# Substitutions in a minibinder for a bacterial acetyltransferase

The target is a bacterial acetyltransferase, possibly a single domain of it: MHLFAKNSAKLTAYCRIIPEQDGVHIGRVLVTEEARGTGFAKKLMAQALTICQQQWQSENVYVQAQAYLQDFYQSLGFKPISEVYLEDGIPHLDMVKGE

The starting design is a 91-residue minibinder: SNFSPELRREIDEVLDKYGMSLEDFEELMRAVARGEPDPAARVRRRSRRRISKRFIDDMADLMEGLFEMGYSYEEAAATFVKLFKGYNPIQ

Computed backbone of the complex, before any changes:
């Protein structure tokens, strides 16, 4: 499922919601340059989490996060479930929200 | 390509940052629009890991979503430029 955020009918952010056997995964969040630092990424993620609960009643939502964004995802209730690893030379970690 | 000259320049600016040619970009868009199972496969092979797999996959995901919404090739390309300008997953 593709999720877009808009401001005054103008696309500002995007992510993908991917149901899997182990729960729901949220793909990487993209934000336009104009919308960065405005809270649209947080708004998009909040909307995505609501959809995950409503459409899939998922107990677990997973992200593959760049390590420097750990605090952002933790502010949304995600917790680390892996060690830091490199993907394309960039540090990442896996995180989950739910119980 | 049928993109306007201005849009083409903007696409090239984004693609140059990631080492992707306009030809590869257009081929990927066509493959996504046709519903191919792995539309990025040829681009990944040609890049020999020179181009980030994450960039290629994020772009393919975006194109799939835009075409599902009924965007034309030109509209999808313009949206790609806006979302990938200074590509950073979260701010």
């Amino acid at each position: 499922m593709h999720l877009f955020a808009k401001n005054s009918a103008k696309l500002t952010a995007y992510c993908r919601i991917i149901p899997e056997q182990d729960g729901v995964h949220i793909g990487r969040v993209l934000v336009t340059e104009e919308a960065r630092g405005t809270g649209f990424a947080k708004k998009l993620m909040a909307q995505a989490l609501t959809i995950c609960q409503q459409q899939w009643q998922s107990e677990n939502v997973y992200v593959q996060a760049q390590a420097y964004l750990q605090d952002f995802y933790q502010s949304l209730g995600f917790k680390p479930i892996s060690e830091v690893y490199l993907e394309d030379g960039i540090p990442h970690l896996d995180m989950v929200k739910g119980e | 390509s049928n993109f306007s000259p201005e849009l083409r320049r903007e696409i090239d600016e984004v693609l140059d940052k990631y080492g992707m040619s306009l030809e590869d970009f257009e081929e990927l868009m066509r493959a996504v629009a046709r519903g191919e199972p792995d539309p990025a496969a040829r681009v990944r092979r040609r890049s020999r890991r020179r181009i980030s797999k994450r960039f290629i996959d994020d772009m393919a995901d975006l194109m799939e979503g835009l075409f599902e919404m009924g965007y034309s090739y030109e509209e999808a390309a313009a949206t790609f430029v806006k979302l990938f300008k200074g590509y950073n997953p979260i701010q």

The binder's fourth helix lies against target strand residues H2, F4, Y14 and R16, and nearby R28. Its fifth helix meets the target loop at L30–T32, and its tail reaches toward target V29, R36 and F72. All structures and outcomes here come from computer prediction, with no experimental check.

## 1. K85A

Binder K85, just past helix 5, hydrogen-bonds through its backbone to target R36. With alanine, predicted affinity is about the same. A85 keeps no steady contact, so lysine seems to contribute little.

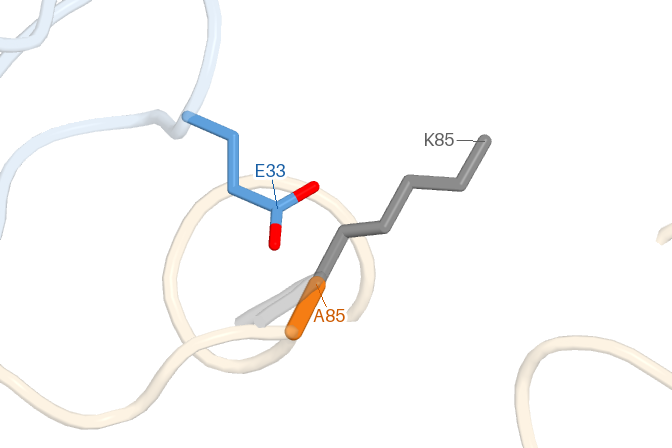
K85A near target E33, with the old side chain gray, the new one orange and target residues blue. In every panel, a dashed line is a polar contact in that particular model; the text follows the consensus of the predictions, so the two can differ.

## 2. I90H

In the binder's tail, I90 touches target V29 and F72, and its backbone bonds to target Y68. The predicted effect of histidine is neutral. H90 sits elsewhere, against the target's D88 and I90, suggesting that the tail has alternative resting places.

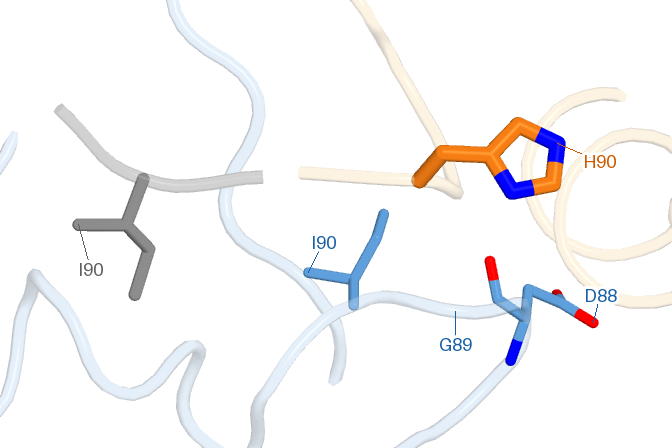
I90H with target D88, G89 and I90, the old binder overlaid on the new pose.

## 3. R54N and G86E

Binder R54, in helix 4, hydrogen-bonds to target H92 and lies against the like-charged target R28. Binder G86 makes a backbone bond to target R36. Predicted affinity falls, and the binder can no longer be placed reliably. Either substitution could be responsible.

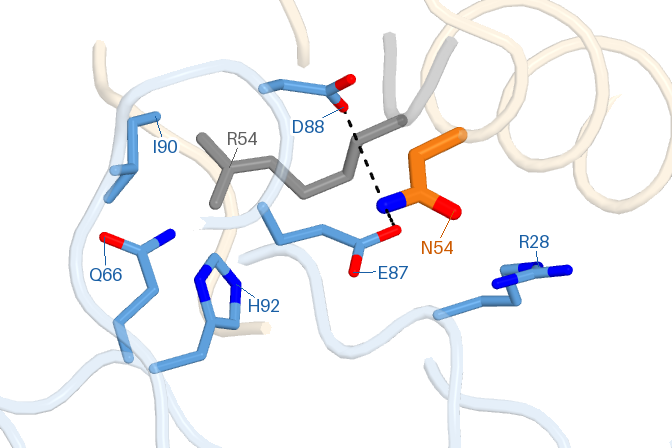
R54N among target R28, D88 and H92.

## 4. E64W and G86P

Binder E64 rests against target H2 from helix 4, while G86 supplies its backbone bond to target R36. The predicted effect is negative, leaving the binding pose uncertain. Proline could distort the loop, or tryptophan could crowd the helix face; the pair cannot distinguish these.

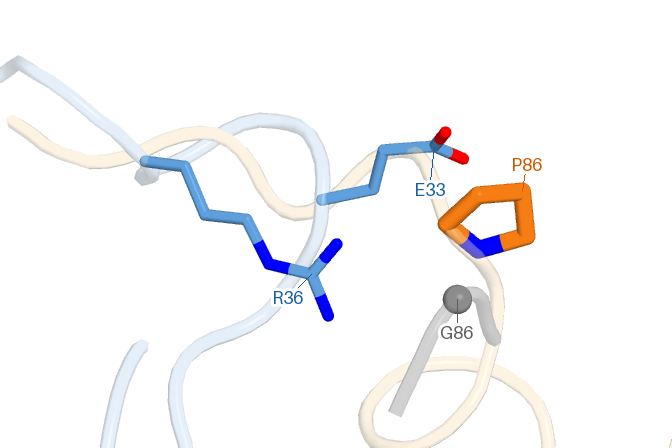
G86P near target E33 and R36, with the variant overlaid on the earlier pose.

## 5. K85Y

Tyrosine replaces binder K85, whose contact is the backbone bond to target R36. Predicted affinity hardly moves. The ring leans on target E33, but that charged surface probably offers an aromatic group little.

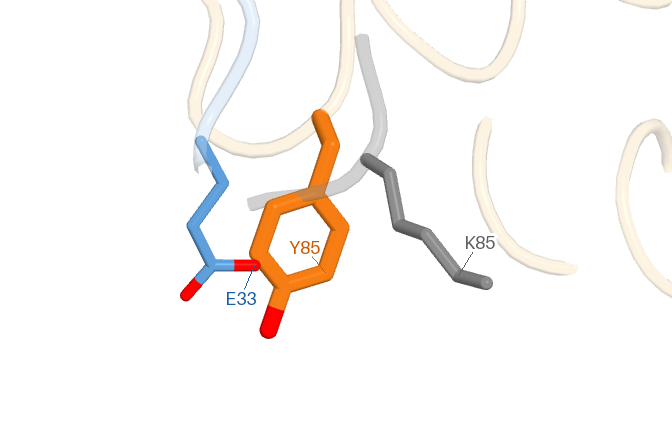
K85Y beside target E33.

## 6. R54K

This substitution keeps the charge of binder R54, which touches target R28 and bonds to target H92. There is no clear change in predicted affinity. K54 remains near R28 without the H92 bond, so that bond appears dispensable.

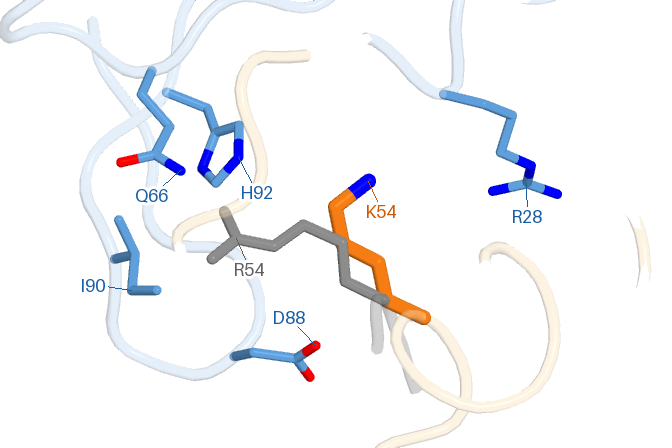
R54K with target R28, D88 and H92.

## 7. L83Q

Binder L83, in helix 5, nestles against target L30, V31 and T32. Glutamine lowers predicted affinity, and no dependable pose emerges. A polar amide is probably a poor match for this largely nonpolar patch.

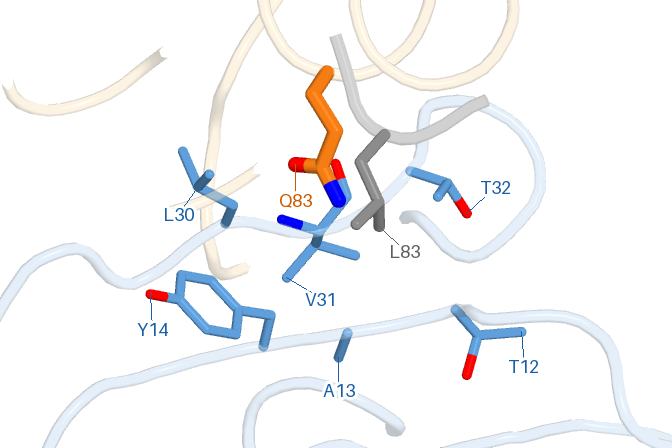
L83Q among target Y14, L30, V31 and T32.

## 8. D61S

From helix 4, binder D61 forms a salt bridge with target R16 and a backbone bond to target Y14. Predicted affinity rises, making this the best design so far.

S61 retains the backbone bond, adds hydrogen bonds to target Y14 and R16, and touches target R28. Binder L62 also reaches target L30, and binder L83 reaches target A13. The small hydroxyl side chain may let the helix settle closer, at a lower cost in shed water than a carboxylate.

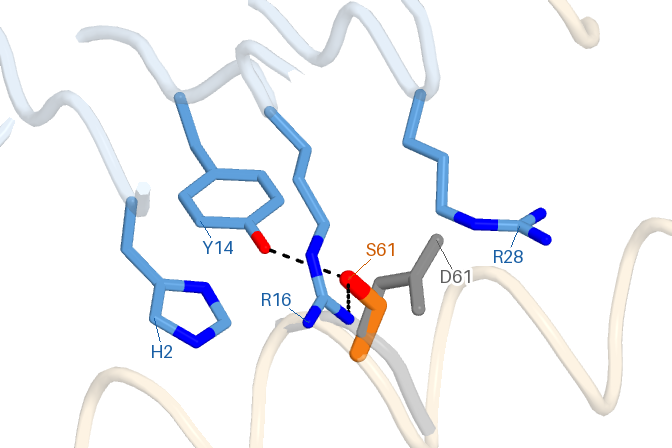
D61S with target Y14, R16 and R28.

## 9. P89L

With S61 carried forward, leucine replaces tail residue P89, whose backbone bonds to target Q66. The predicted effect is negligible. L89 only grazes target R36, apparently finding no pocket to fill.

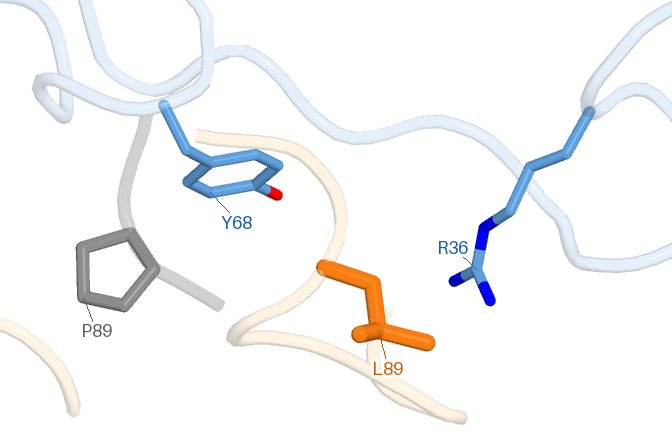
P89L near target R36 and Y68, the old binder overlaid on the new pose.

## 10. L83F

Binder L83 now contacts target A13 as well as L30, V31 and T32. Phenylalanine raises predicted affinity by a large margin, and this becomes the best design so far.

F83 keeps those partners, extends to target L11, T12 and Y14, and bonds to target R36 through its backbone. Binder D57 also gains a salt bridge with target R28. The ring likely fills a hydrophobic hollow between strand and loop that leucine only partly occupies, which also fits the result with glutamine.

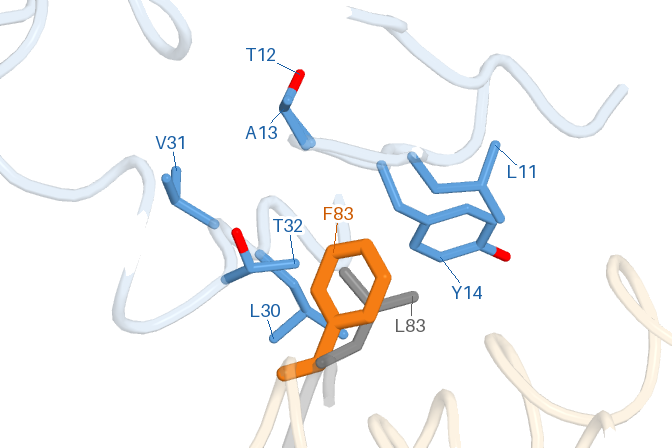
L83F between target L11–Y14 and L30–T32.

## 11. D57L and I90M

In the design carrying S61 and F83, binder D57 in helix 4 is salt-bridged to target R28, and binder I90 has shifted against the target's own I90. The predicted effect is positive, and both substitutions join the best design so far.

L57 lies along target R28 without the salt bridge. M90 contacts target V29, L69 and F72, with backbone bonds to target V29 and Y73. Binder Q91 gains hydrogen bonds to the backbone of target I26 and R28. Flexible methionine may seat the tail in a hydrophobic pocket, while leucine may suit the arginine's hydrocarbon stem, but their shares cannot be separated.

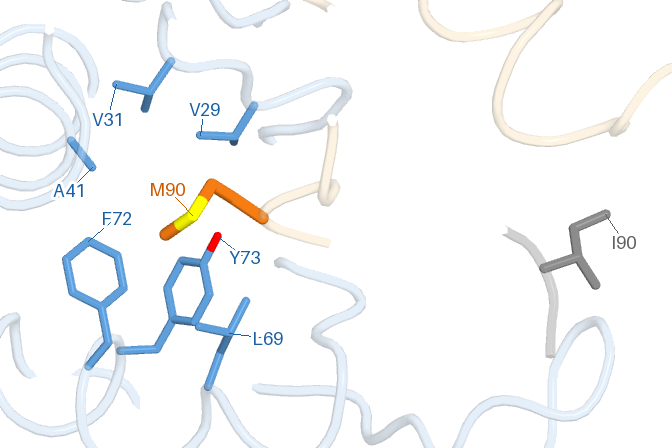
I90M with target V29, L69, F72 and Y73, the old binder overlaid on the new pose.

## 12. K82E

Binder K82, in helix 5, shares a backbone-to-backbone hydrogen bond with target E33. Reversing its charge leaves predicted affinity roughly level. E82 gains a salt bridge with target K10 but approaches the acidic target E34, so attraction and repulsion may cancel.

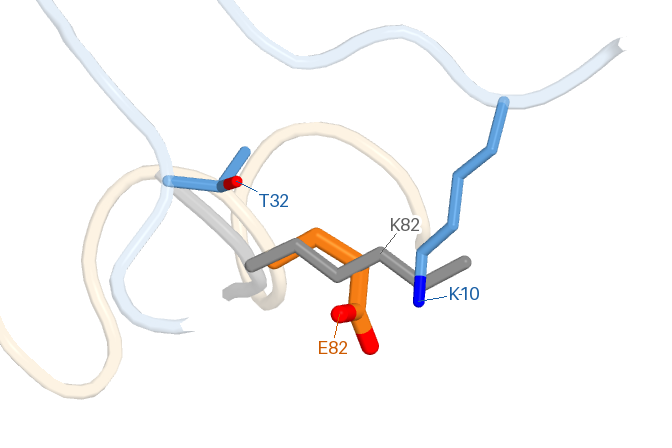
K82E near target K10 and T32.

## 13. K53R

Binder K53, in helix 4, has no lasting contact with the target. Arginine makes little predicted difference. It forms a salt bridge with target E87, which may be too exposed to water to add much.

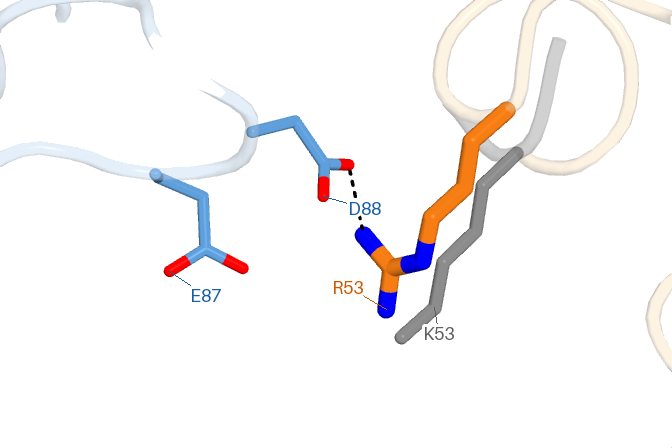
K53R near target E87 and D88.

## 14. K85R

Binder K85 now touches target E33 while keeping its backbone bond to target R36. Predicted affinity holds steady. Arginine reproduces those contacts and, together with alanine and tyrosine, suggests a tolerant position.

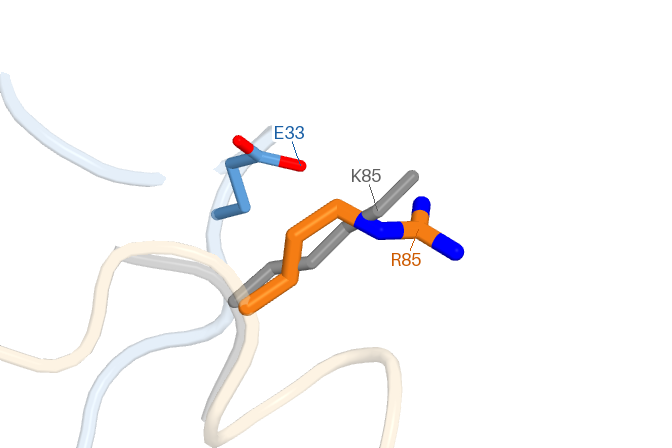
K85R beside target E33.

## 15. E68K

Binder E68, in helix 4, only brushes target H2. The predicted effect of lysine is neutral. Its contact is equally faint, so charge probably matters little at this edge.

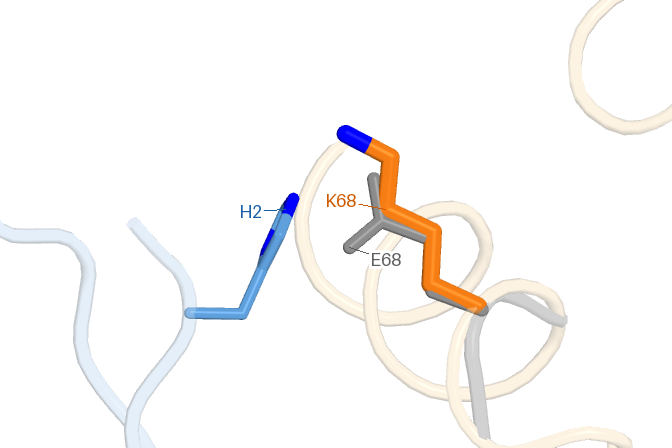
E68K near target H2.

## 16. G86E and Q91L

Binder G86 has its backbone bond to target R36. The terminal Q91 bonds to the backbone of target I26 and R28 and touches target G27, V29 and Q64. Together, the substitutions lower predicted affinity.

E86 sits against the like-charged target E33, while L91 touches target V29 and Y73 without glutamine's hydrogen bonds. Repulsion, lost bonds or both could explain the decline.

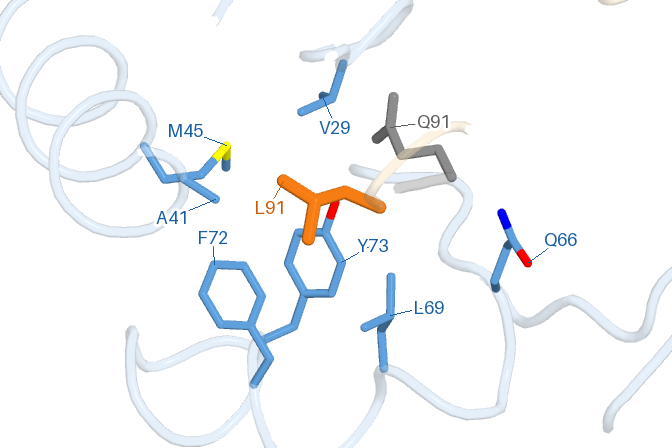
Q91L with target V29, L69, F72 and Y73.

## 17. F84W and Q91S

Binder F84, in helix 5, rests on target L30, and Q91 bonds to the backbone of target I26 and R28. Predicted affinity falls.

W84 still meets L30, but S91 retains only contact with target V29, and binder F83 loses touch with target L11. Serine may be too short to reach glutamine's partners, or tryptophan may nudge the neighboring ring.

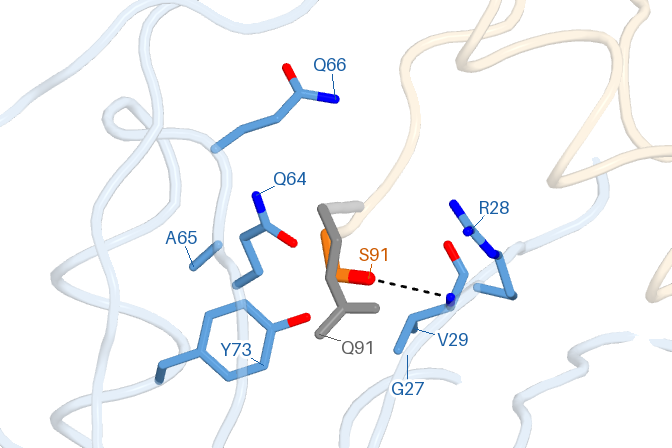
Q91S with target G27, R28, V29 and Q64.

## 18. P89E

Glutamate replaces binder P89, which bonds to target Q66 through its backbone. Predicted affinity is essentially unchanged. E89 skims target Y68, while binder M90 exchanges target V29 for contacts with R36 and Y68. The tail seems to rearrange without a net gain.

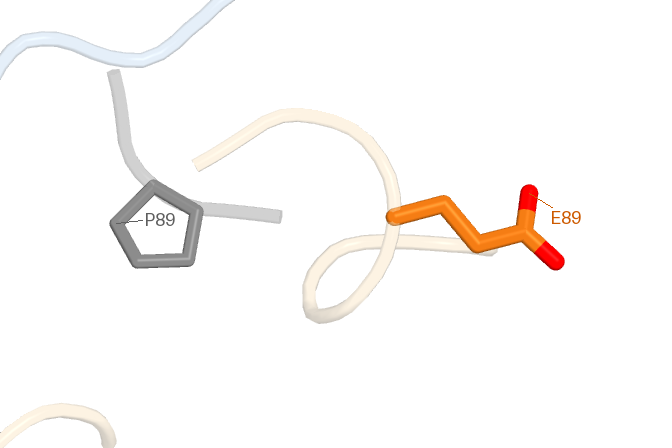
P89E, with the old binder overlaid on the new pose and no target residue close enough to draw.

## What the predictions favor

The best design overall is variant 11, carrying D57L, D61S, L83F and I90M: SNFSPELRREIDEVLDKYGMSLEDFEELMRAVARGEPDPAARVRRRSRRRISKRFILDMASLMEGLFEMGYSYEEAAATFVKFFKGYNPMQ

Its interface is modelled with confidence, and its predicted affinity is far above that of the starting design.

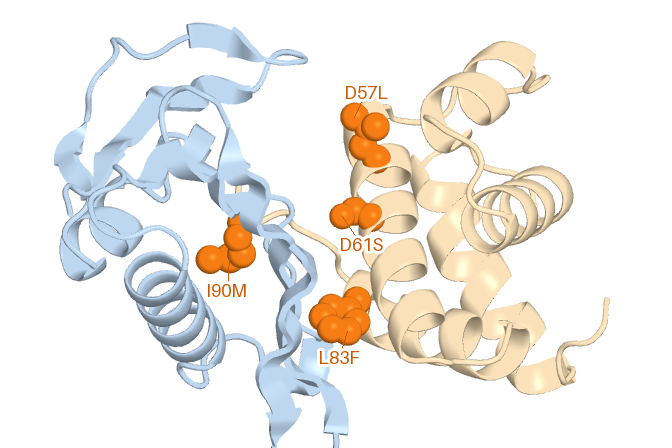
The final complex, with the target pale blue, the binder pale orange and the changed side chains as orange spheres.

The predictions most clearly favor a large hydrophobic ring at binder position 83, between target L11–Y14 and L30–T32. At binder position 61, they prefer a small hydrogen-bonding side chain facing target Y14. Binder L57 against target R28 and binder M90 among target V29, L69 and F72 are favored as a pair.

Binder L62, L66 and M69 cover target F4, and binder F84 and Y87 meet target L30, though their individual importance is untested. Binder positions 53, 68, 82, 85 and 89 tolerate the substitutions tried, and extra salt bridges at the edge bring no clear predicted gain.

The main thing to avoid is a polar side chain such as glutamine at binder position 83. The predictions also lean toward keeping the binder's G86 and the long, polar Q91: every variant replacing either fares worse, although each includes another substitution.